Interviewer: The target is an ABM domain-containing protein, with this sequence: MYARITHVKMTDVKAAVERINENKHLMTEMTGWISSRIVQVSDDEAMGIGFFQTKEDYEASEEQFGKIMGVMKDFMAGPPDVKSGNVLFHHEA

The binder is an antibody Fv, numbered sequentially along each chain, and starts as: VH: EVQLVQSGAEVKKPGESLRISCKGSGYTFTSYSITWVRQMPGKGLEWMGRINPGNSITNYSPSFQGHVTISADKSISTAYLQWSSLKASDTAMYYCARPLNTLYDALAYWGQGTLVTVSS VL: DIQMTQSPSSLSASVGDRVTITCRASQSDFSFFNWYQQKPGKAPKLLIYADKKLQSGVPSRFSGSGSGTDFTLTISSLQPEDFATYYCQQLASPSLRTFGQGTKVEIK

Predicted starting complex, target first:
């Protein structure tokens, strides 16, 4: 399991999330995509975490990720800070 | 009033070390990054890197990584640009700049520039 | 290493002319672009940020537009004080904040 972690400064976090909700199909089009969460960490900041079956699936998702960012660009104050890595611990209820 | 005041012009020889400074005033120094920009004589602007003085995190352009050191002393609201061994190709005007606000990283406030001349 | 292509490198224009300057980035659908003006012997001045937002105190004859990798600065009616060099800046990541090569706008 592999993850993308995205930190973005936003002008309107709630409006950006509404835009994503209207465009959820962009995520389901990524092969090997498992789930995503978007967390508001301050009034002007969001952190997204997307999970993929494999590192290869994550790498193949980069073009579609650009389209997803493009959908939200009107609500962003700057480019995303993107990190990625292996998921070392996973435990569900 | 936001102001960035840089140290004075420098005349140096190749191989010498140098540290130039940028003192910020009229705002909370630790809340905003300081960016360094190079302009060689007759040439365009080059983004060198930046520092967040609040946590000392730096970002360098790949072109300048390992060639200069960016630092800050938040107790005196001052950022620094430093070379351990100057080259003649380091001859340039050096600006420090601060973003417009905490949200947009657009360089709205600029120092007056520091001219560095490196010659035999 | 990603290069910003700014065009033209220079132009001659008369007062009252409409002037357009274009900046093309090599990559990124989510880059942001700033525009700066610089006069000889002076520090750069921010004109436009986040593609199209006008900086406080900048005349409304300046505008920014574009999408994807192509961005344009427009001066709708050139004034005598607008003869300067103009730079775009692409913000693509924390470490990729590249300036274009500049466009010198001269009196015709």
């Amino acid at each position: 399991m592999y993850a993308r972690i995205t930190h973005v400064k936003m002008t309107d976090v709630k409006a950006a999330v509404e835009r994503i909700n209207e465009n959820k199909h962009l995520m389901t089009e990524m092969t090997g995509w498992i789930s995503s969460r978007i967390v508001q960490v301050s009034d002007d900041e969001a952190m997204g975490i997307g999970f993929f079956q494999t590192k290869e699936d994550y790498e193949a998702s980069e073009e579609q990720f650009g389209k997803i960012m493009g959908v939200m660009k009107d609500f962003m104050a700057g480019p995303p800070d993107v990190k990625s890595g292996n998921v070392l611990f996973h435990h569900e209820a | 009033e936001v102001q960035l005041v840089q140290s004075g012009a420098e005349v140096k020889k190749p191989g010498e070390s140098l540290r130039i400074s940028c003192k910020g005033s009229g705002y909370t120094f630790t809340s905003y990054s300081i960016t360094w920009v190079r302009q060689m004589p007759g040439k365009g602007l080059e983004w060198m890197g930046r520092i967040n003085p609040g946590n000392s995190i730096t970002n360098y352009s790949p072109s300048f990584q390992g060639h200069v050191t960016i630092s800050a002393d938040k107790s005196i609201s001052t950022a620094y640009l430093q070379w351990s061994s100057l080259k003649a190709s380091d001859t340039a005007m050096y600006y420090c700049a601060r973003p417009l606000n905490t949200l947009y990283d657009a360089l709205a406030y600029w120092g007056q520039g520091t001219l560095v001349t490196v010659s035999s | 290493d990603i290069q910003m292509t700014q065009s033209p490198s220079s132009l001659s224009a008369s007062v009252g002319d409409r002037v357009t300057i274009t900046c093309r980035a090599s990559q990124s659908d989510f880059s942001f672009f700033n525009w700066y003006q610089q006069k000889p012997g002076k520090a750069p001045k921010l004109l436009i940020y986040a593609d199209k937002k006008l900086q406080s105190g900048v005349p409304s004859r300046f505008s920014g537009s574009g999408s994807g990798t192509d961005f344009t600065l427009t001066i709708s009616s050139l004034q005598p004080e607008d003869f300067a060099t103009y730079y775009c800046q692409q913000l693509a990541s924390p470490s990729l904040r590249t300036f274009g090569q500049g466009t010198k706008v001269e009196i015709k």

Where does it sit on the target?

Designer: Every structure and binding outcome here is a computed prediction, not a measurement. The heavy-chain CDR-H3 loop meets target K9, on a strand, and loop residues D44 and A77. The light chain covers a target helix bearing M69 and K73, then the stretch from M76 to D81.

Interviewer: The first candidate has light-chain F to L at position 30 and P to N at position 94. F30 rests against target G66, M69 and P80, and P94 against D81. Would these be worth keeping?

Designer: No, predicted binding declines sharply. No reliable pose emerges. A smaller side chain at 30 or a looser loop without proline could be responsible.

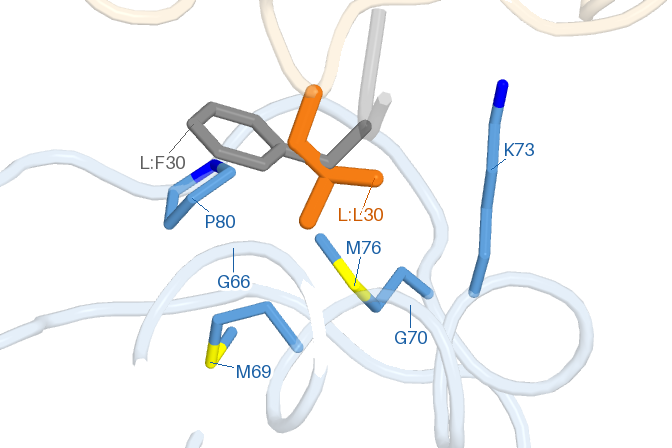
Light-chain F to L at position 30 near target M69, K73 and P80, with the old side chain gray, the new orange and the target blue. Here and below, any dashes link polar atoms that lie close in one sampled model; the description keeps to bonds found in a majority of the models.

Interviewer: Next come light-chain D to N at position 51 and A to K at position 92. D51 forms a salt bridge with target K73, and A92 grazes P79. Should I expect binding to stay intact or change?

Designer: Expect a large change for the worse. Neither new residue holds a contact, the pose shifts, and light-chain S31 and F32 lose target K73. Removing a negative charge while adding a positive one probably suits that lysine poorly.

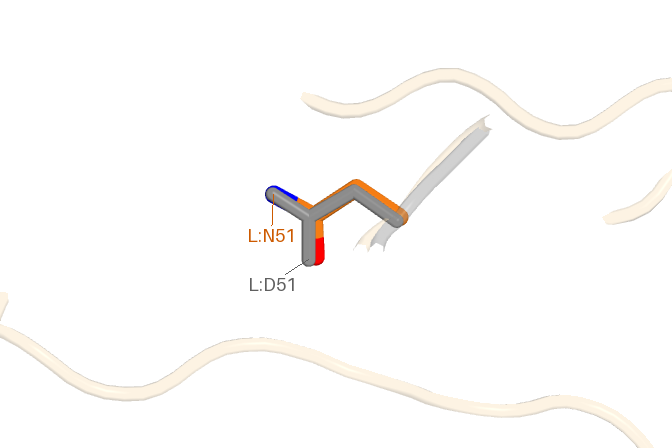
Light-chain D to N at position 51, with the old binder laid onto the new pose.

Interviewer: Take heavy-chain T to K at position 102 and Y to F at position 104. T102 has a backbone hydrogen bond to target K9, and Y104 lies against A77. Do these reduce affinity?

Designer: No, they raise predicted affinity, and this becomes the template, the best design so far. K102 keeps the backbone bond, while F104 touches target T11 as well as A77. The ring may settle better without its hydroxyl, though neither mutation is tested alone.

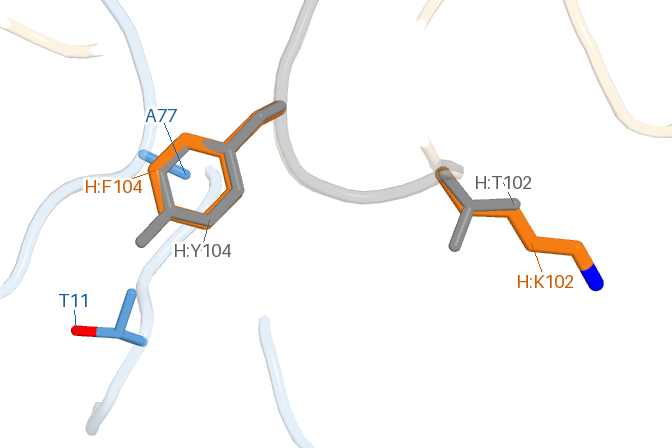
Heavy-chain Y to F at position 104 and T to K at position 102, with target T11 and A77.

Interviewer: Now heavy-chain S to N at position 31 and light-chain L to E at position 91. The serine has no stable contact, and the leucine touches target P79. Is this bad news for binding?

Designer: No, good news: predicted binding rises, and both join the template. Heavy-chain N31 makes no lasting contact, light-chain E91 still meets P79, and heavy-chain D105 gains a salt bridge to target K9. The benefit may be indirect, through the way the loops settle.

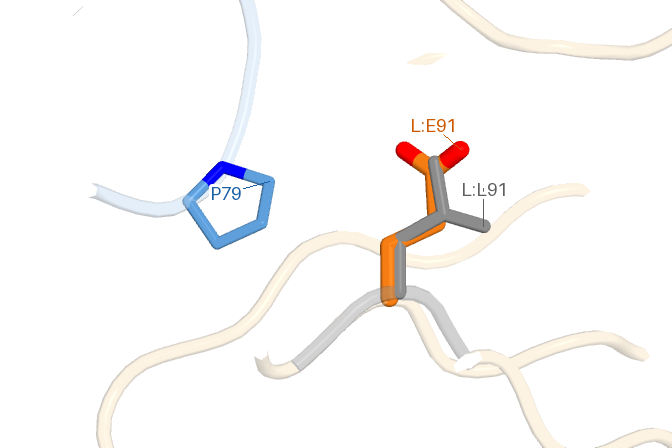
Light-chain L to E at position 91, with target P79.

Interviewer: What would you expect from heavy-chain F to S at position 104 and light-chain S to R at position 93? F104 covers target T11 and A77, while S93 brushes P79 and P80.

Designer: Much weaker predicted binding. S104 only grazes A77, R93 finds no steady partner, and the salt bridge to target K9 disappears. Serine is probably too small to replace the ring, though arginine may contribute.

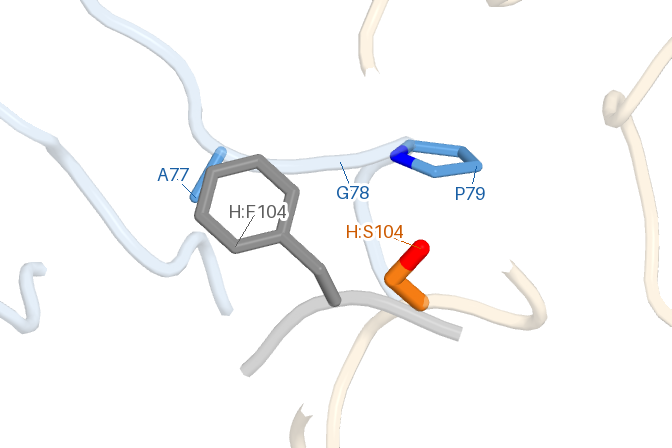
Heavy-chain F to S at position 104 near target A77, G78 and P79, with the old binder laid onto the new pose.

Interviewer: Consider light-chain S to R at position 31 and A to L at position 92. S31 has a backbone hydrogen bond to target K73, and A92 skims P79. Are they worth adopting?

Designer: No, modelled binding falls steeply, with no dependable pose. Arginine might repel K73, and leucine might crowd P79.

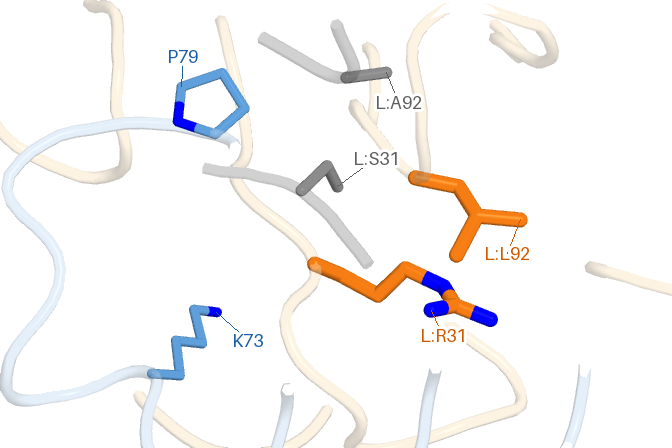
Light-chain S to R at position 31 and A to L at position 92, with target K73 and P79.

Interviewer: Next are light-chain F to L at position 30 and F to Y at position 32. F30 now touches target M69, G70, K73, M76 and P80, and F32 touches K73, M76, G78 and P79. Does binding hold or change?

Designer: It is predicted to change for the worse. Y32 keeps its contacts and adds a hydrogen bond to the K73 backbone, but L30 retains only M69 and P80. The lost packing seems to outweigh the new bond.

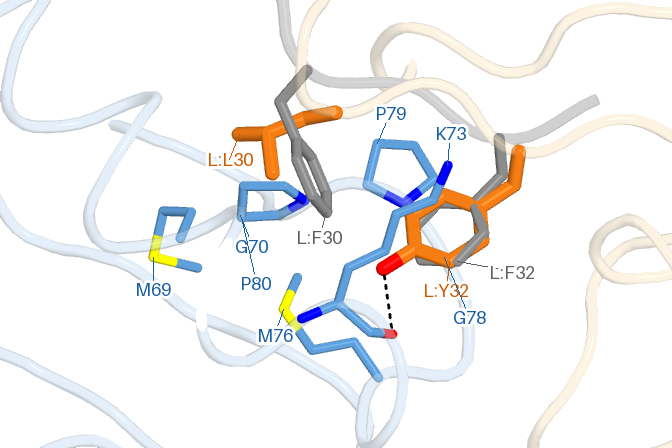
Light-chain F to L at position 30 and F to Y at position 32, with target M69, K73, M76 and P80.

Interviewer: Do heavy-chain D to L at position 105 and light-chain P to G at position 94 lower affinity? D105 pairs with target K9, and P94 rests on D81.

Designer: Yes, computed affinity drops greatly. Both contacts vanish, the pose shifts, and light-chain F30 loses target K73 and M76. Leucine cannot pair with a charge, and glycine may slacken its loop.

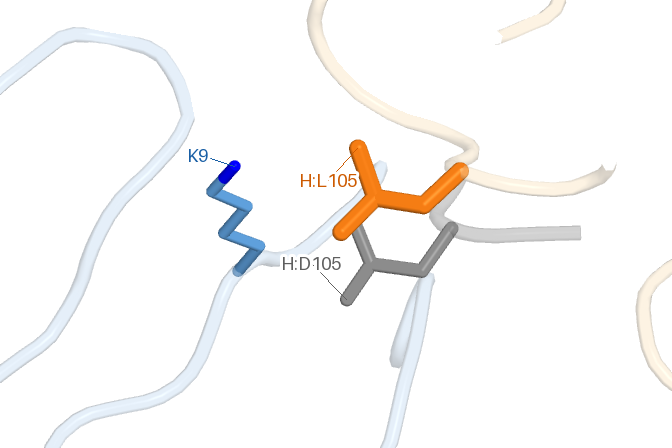
Heavy-chain D to L at position 105, with target K9.

Interviewer: Take heavy-chain L to W at position 103 and light-chain S to R at position 93. L103 nestles among target K9, T11, D44 and A77, while S93 skims P79 and P80. Is that bad for binding?

Designer: Yes, predicted binding suffers badly, and no convincing pose appears. Tryptophan may overfill the space, but R93 also features in an earlier losing candidate, so the blame is uncertain.

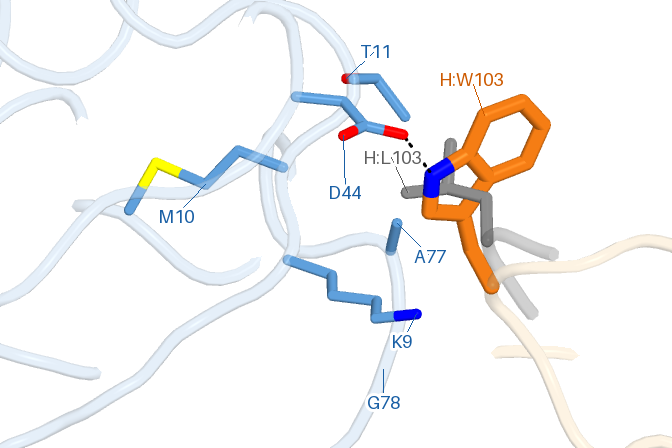
Heavy-chain L to W at position 103, with target K9, T11, D44 and A77.

Interviewer: What should heavy-chain D to N at position 105 and light-chain S to A at position 31 do? The aspartate bridges to target K9, and the serine has its backbone bond to K73.

Designer: They are expected to weaken binding greatly. A31 preserves the backbone bond, while N105 loses K9. Asparagine is about the size of aspartate, which suggests that the charge matters.

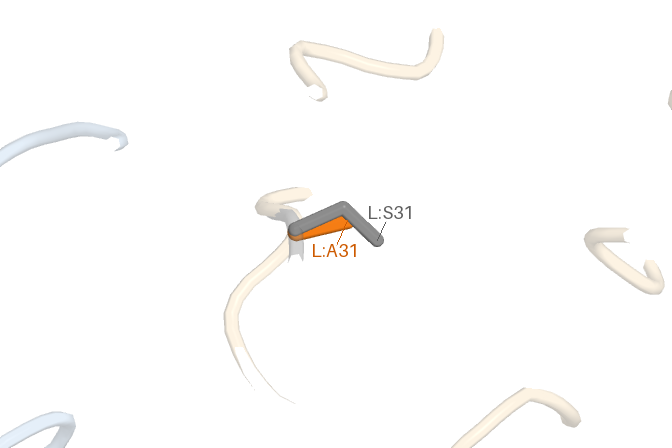
Light-chain S to A at position 31.

Interviewer: Would light-chain D to N at position 51 and P to K at position 94 be worth keeping? D51 pairs with target K73, and P94 leans on D81.

Designer: No, predicted binding declines severely. Neither replacement holds a contact, even though lysine could in principle pair with D81. The heavy chain also loses its bridge to target K9, so the disturbance apparently spreads across the interface.

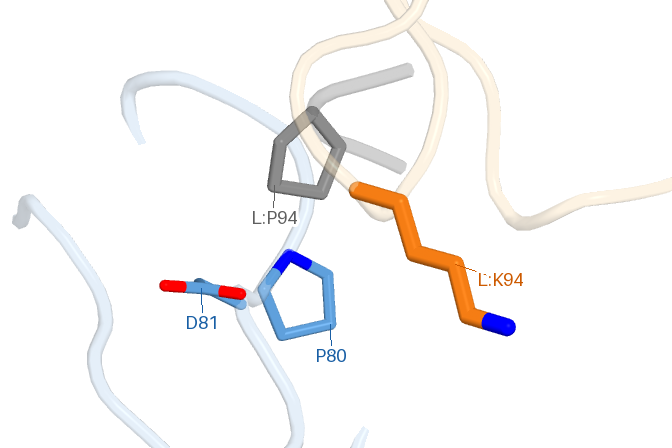
Light-chain P to K at position 94, with target P80 and D81.

Interviewer: Now heavy-chain F to Y at position 104 and light-chain E to I at position 91. F104 meets target T11 and A77, and E91 meets P79. Is binding left intact or changed?

Designer: Changed, much for the worse, in the prediction. The pose is different: Y104 touches target R19 and hydrogen-bonds to E22, while I91 touches D74. The starting design holds the original site with tyrosine and leucine here, so the contacts don't readily explain the move.

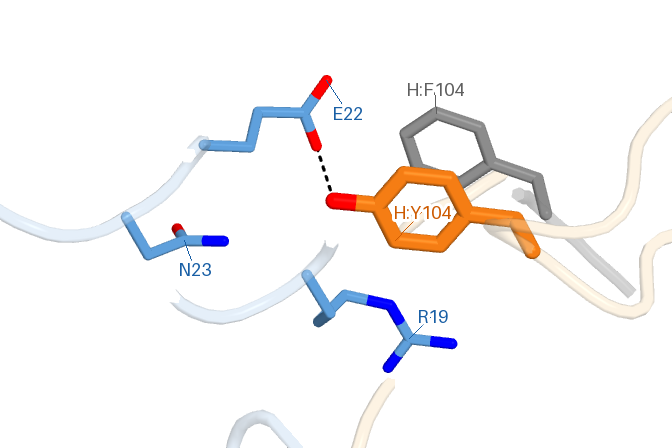
Heavy-chain F to Y at position 104 near target R19, E22 and N23, with the old binder laid onto the new pose.

Interviewer: Consider heavy-chain K to L at position 102 and light-chain S to A at position 31. The old residues make backbone bonds to target K9 and K73, respectively. Does affinity fall?

Designer: Yes, predicted affinity falls. Both bonds survive, but heavy-chain L103 stops touching K9. Side chains may help position a loop even where the backbone does the bonding.

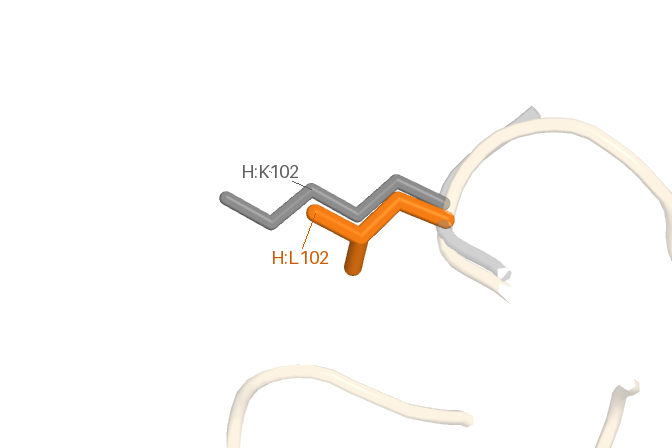
Heavy-chain K to L at position 102.

Interviewer: Are heavy-chain L to I at position 103 and F to W at position 104 bad news? Both old residues touch target T11 and A77, and L103 also reaches K9 and D44.

Designer: Yes, modelled binding suffers heavily, leaving no trustworthy pose. Isoleucine branches closer to the backbone and tryptophan is bulkier, so this patch probably needs a particular shape as well as hydrophobicity.

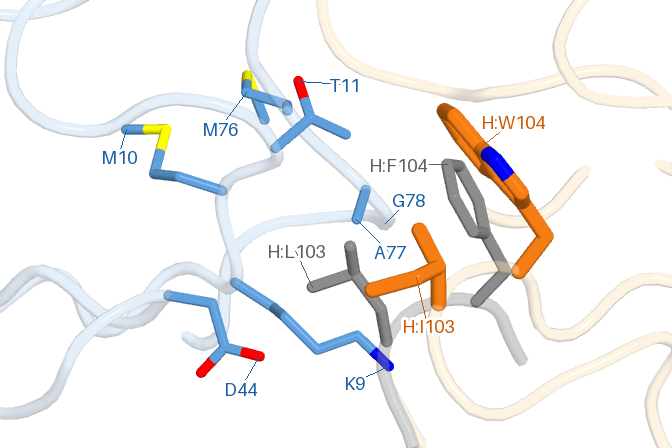
Heavy-chain L to I at position 103 and F to W at position 104, with target K9, T11, D44 and A77.

Interviewer: What do you expect of light-chain D to E at position 51 and S to V at position 93? D51 bridges to target K73, and S93 lightly touches P79 and P80.

Designer: Far weaker predicted binding, without a credible pose. Glutamate keeps the charge but may be too long, or valine may fit poorly beside the prolines.

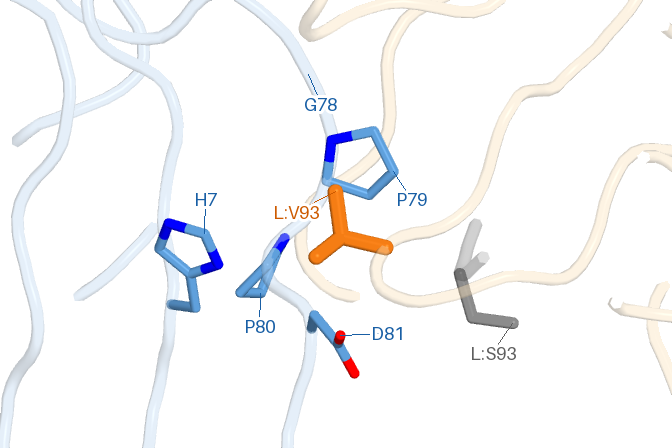
Light-chain S to V at position 93 near target P79, P80 and D81, with the candidate laid onto the template's pose.

Interviewer: Take heavy-chain F to R at position 104 and light-chain D to F at position 29. F104 sits on target T11 and A77, and D29 has no stable contact. Would you keep them?

Designer: No, computed binding declines sharply. R104 touches A77 and hydrogen-bonds to the backbone of target M76 and A77, while F29 finds no steady partner. Heavy-chain K102, L103 and D105 all lose target K9, which likely costs more than the new bonds return.

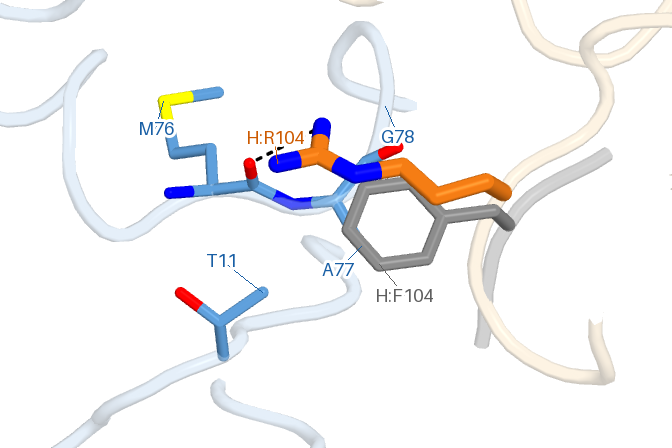
Heavy-chain F to R at position 104, with target T11, M76 and A77.

Interviewer: Consider heavy-chain F to W at position 104 and light-chain A to F at position 92. F104 contacts target T11 and A77, and A92 grazes P79. Should binding stay the same or change?

Designer: It is predicted to become far worse, with no reliable pose. Both mutations add bulk, and either could crowd the interface.

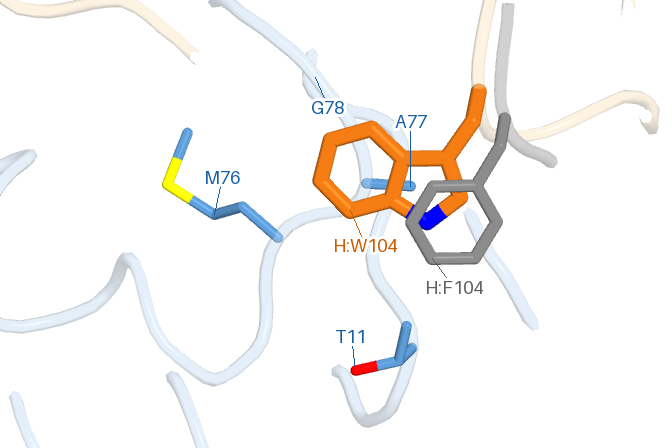
Heavy-chain F to W at position 104 near target T11, M76 and A77, with the candidate laid onto the template's pose.

Interviewer: Which design comes out best overall?

Designer: The fourth candidate. It carries heavy-chain S to N at position 31, T to K at position 102 and Y to F at position 104, plus light-chain L to E at position 91. It is predicted to bind better than the start, with moderate confidence in its interface. Its sequence is: VH: EVQLVQSGAEVKKPGESLRISCKGSGYTFTNYSITWVRQMPGKGLEWMGRINPGNSITNYSPSFQGHVTISADKSISTAYLQWSSLKASDTAMYYCARPLNKLFDALAYWGQGTLVTVSS VL: DIQMTQSPSSLSASVGDRVTITCRASQSDFSFFNWYQQKPGKAPKLLIYADKKLQSGVPSRFSGSGSGTDFTLTISSLQPEDFATYYCQQEASPSLRTFGQGTKVEIK

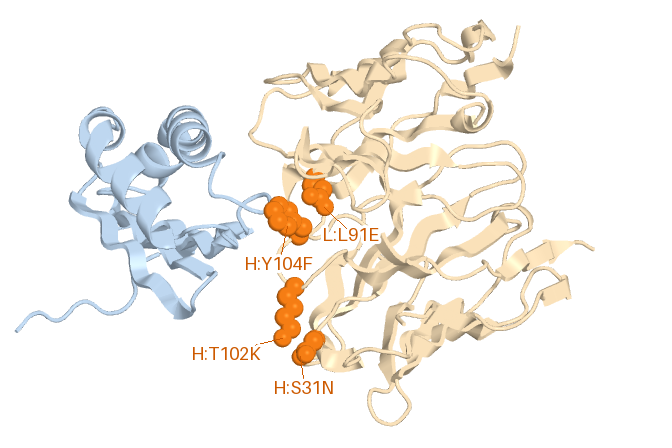
The final complex, with the target pale blue, the binder pale orange and the mutated side chains as orange spheres.

Interviewer: What does this target want from a binder?

Designer: The predictions favor an aspartate for each of two target lysines: heavy-chain D105 for K9 and light-chain D51 for K73, supported by backbone bonds from heavy-chain K102 and light-chain S31. They favor closely fitted hydrophobic side chains, with heavy-chain L103 and F104 over target T11 and A77, and aromatic rings at light-chain 30 and 32 along the helix and following loop. Facing target P79 to D81, they favor light-chain E91, small residues at 92 and 93, and proline at 94.

The mutations come in pairs, so each preference is an inference. With that caution, the predictions argue against neutralizing either aspartate, shrinking light-chain F30, enlarging heavy-chain 103 and 104 or light-chain 92 and 93, and giving up established contacts for a new hydrogen bond.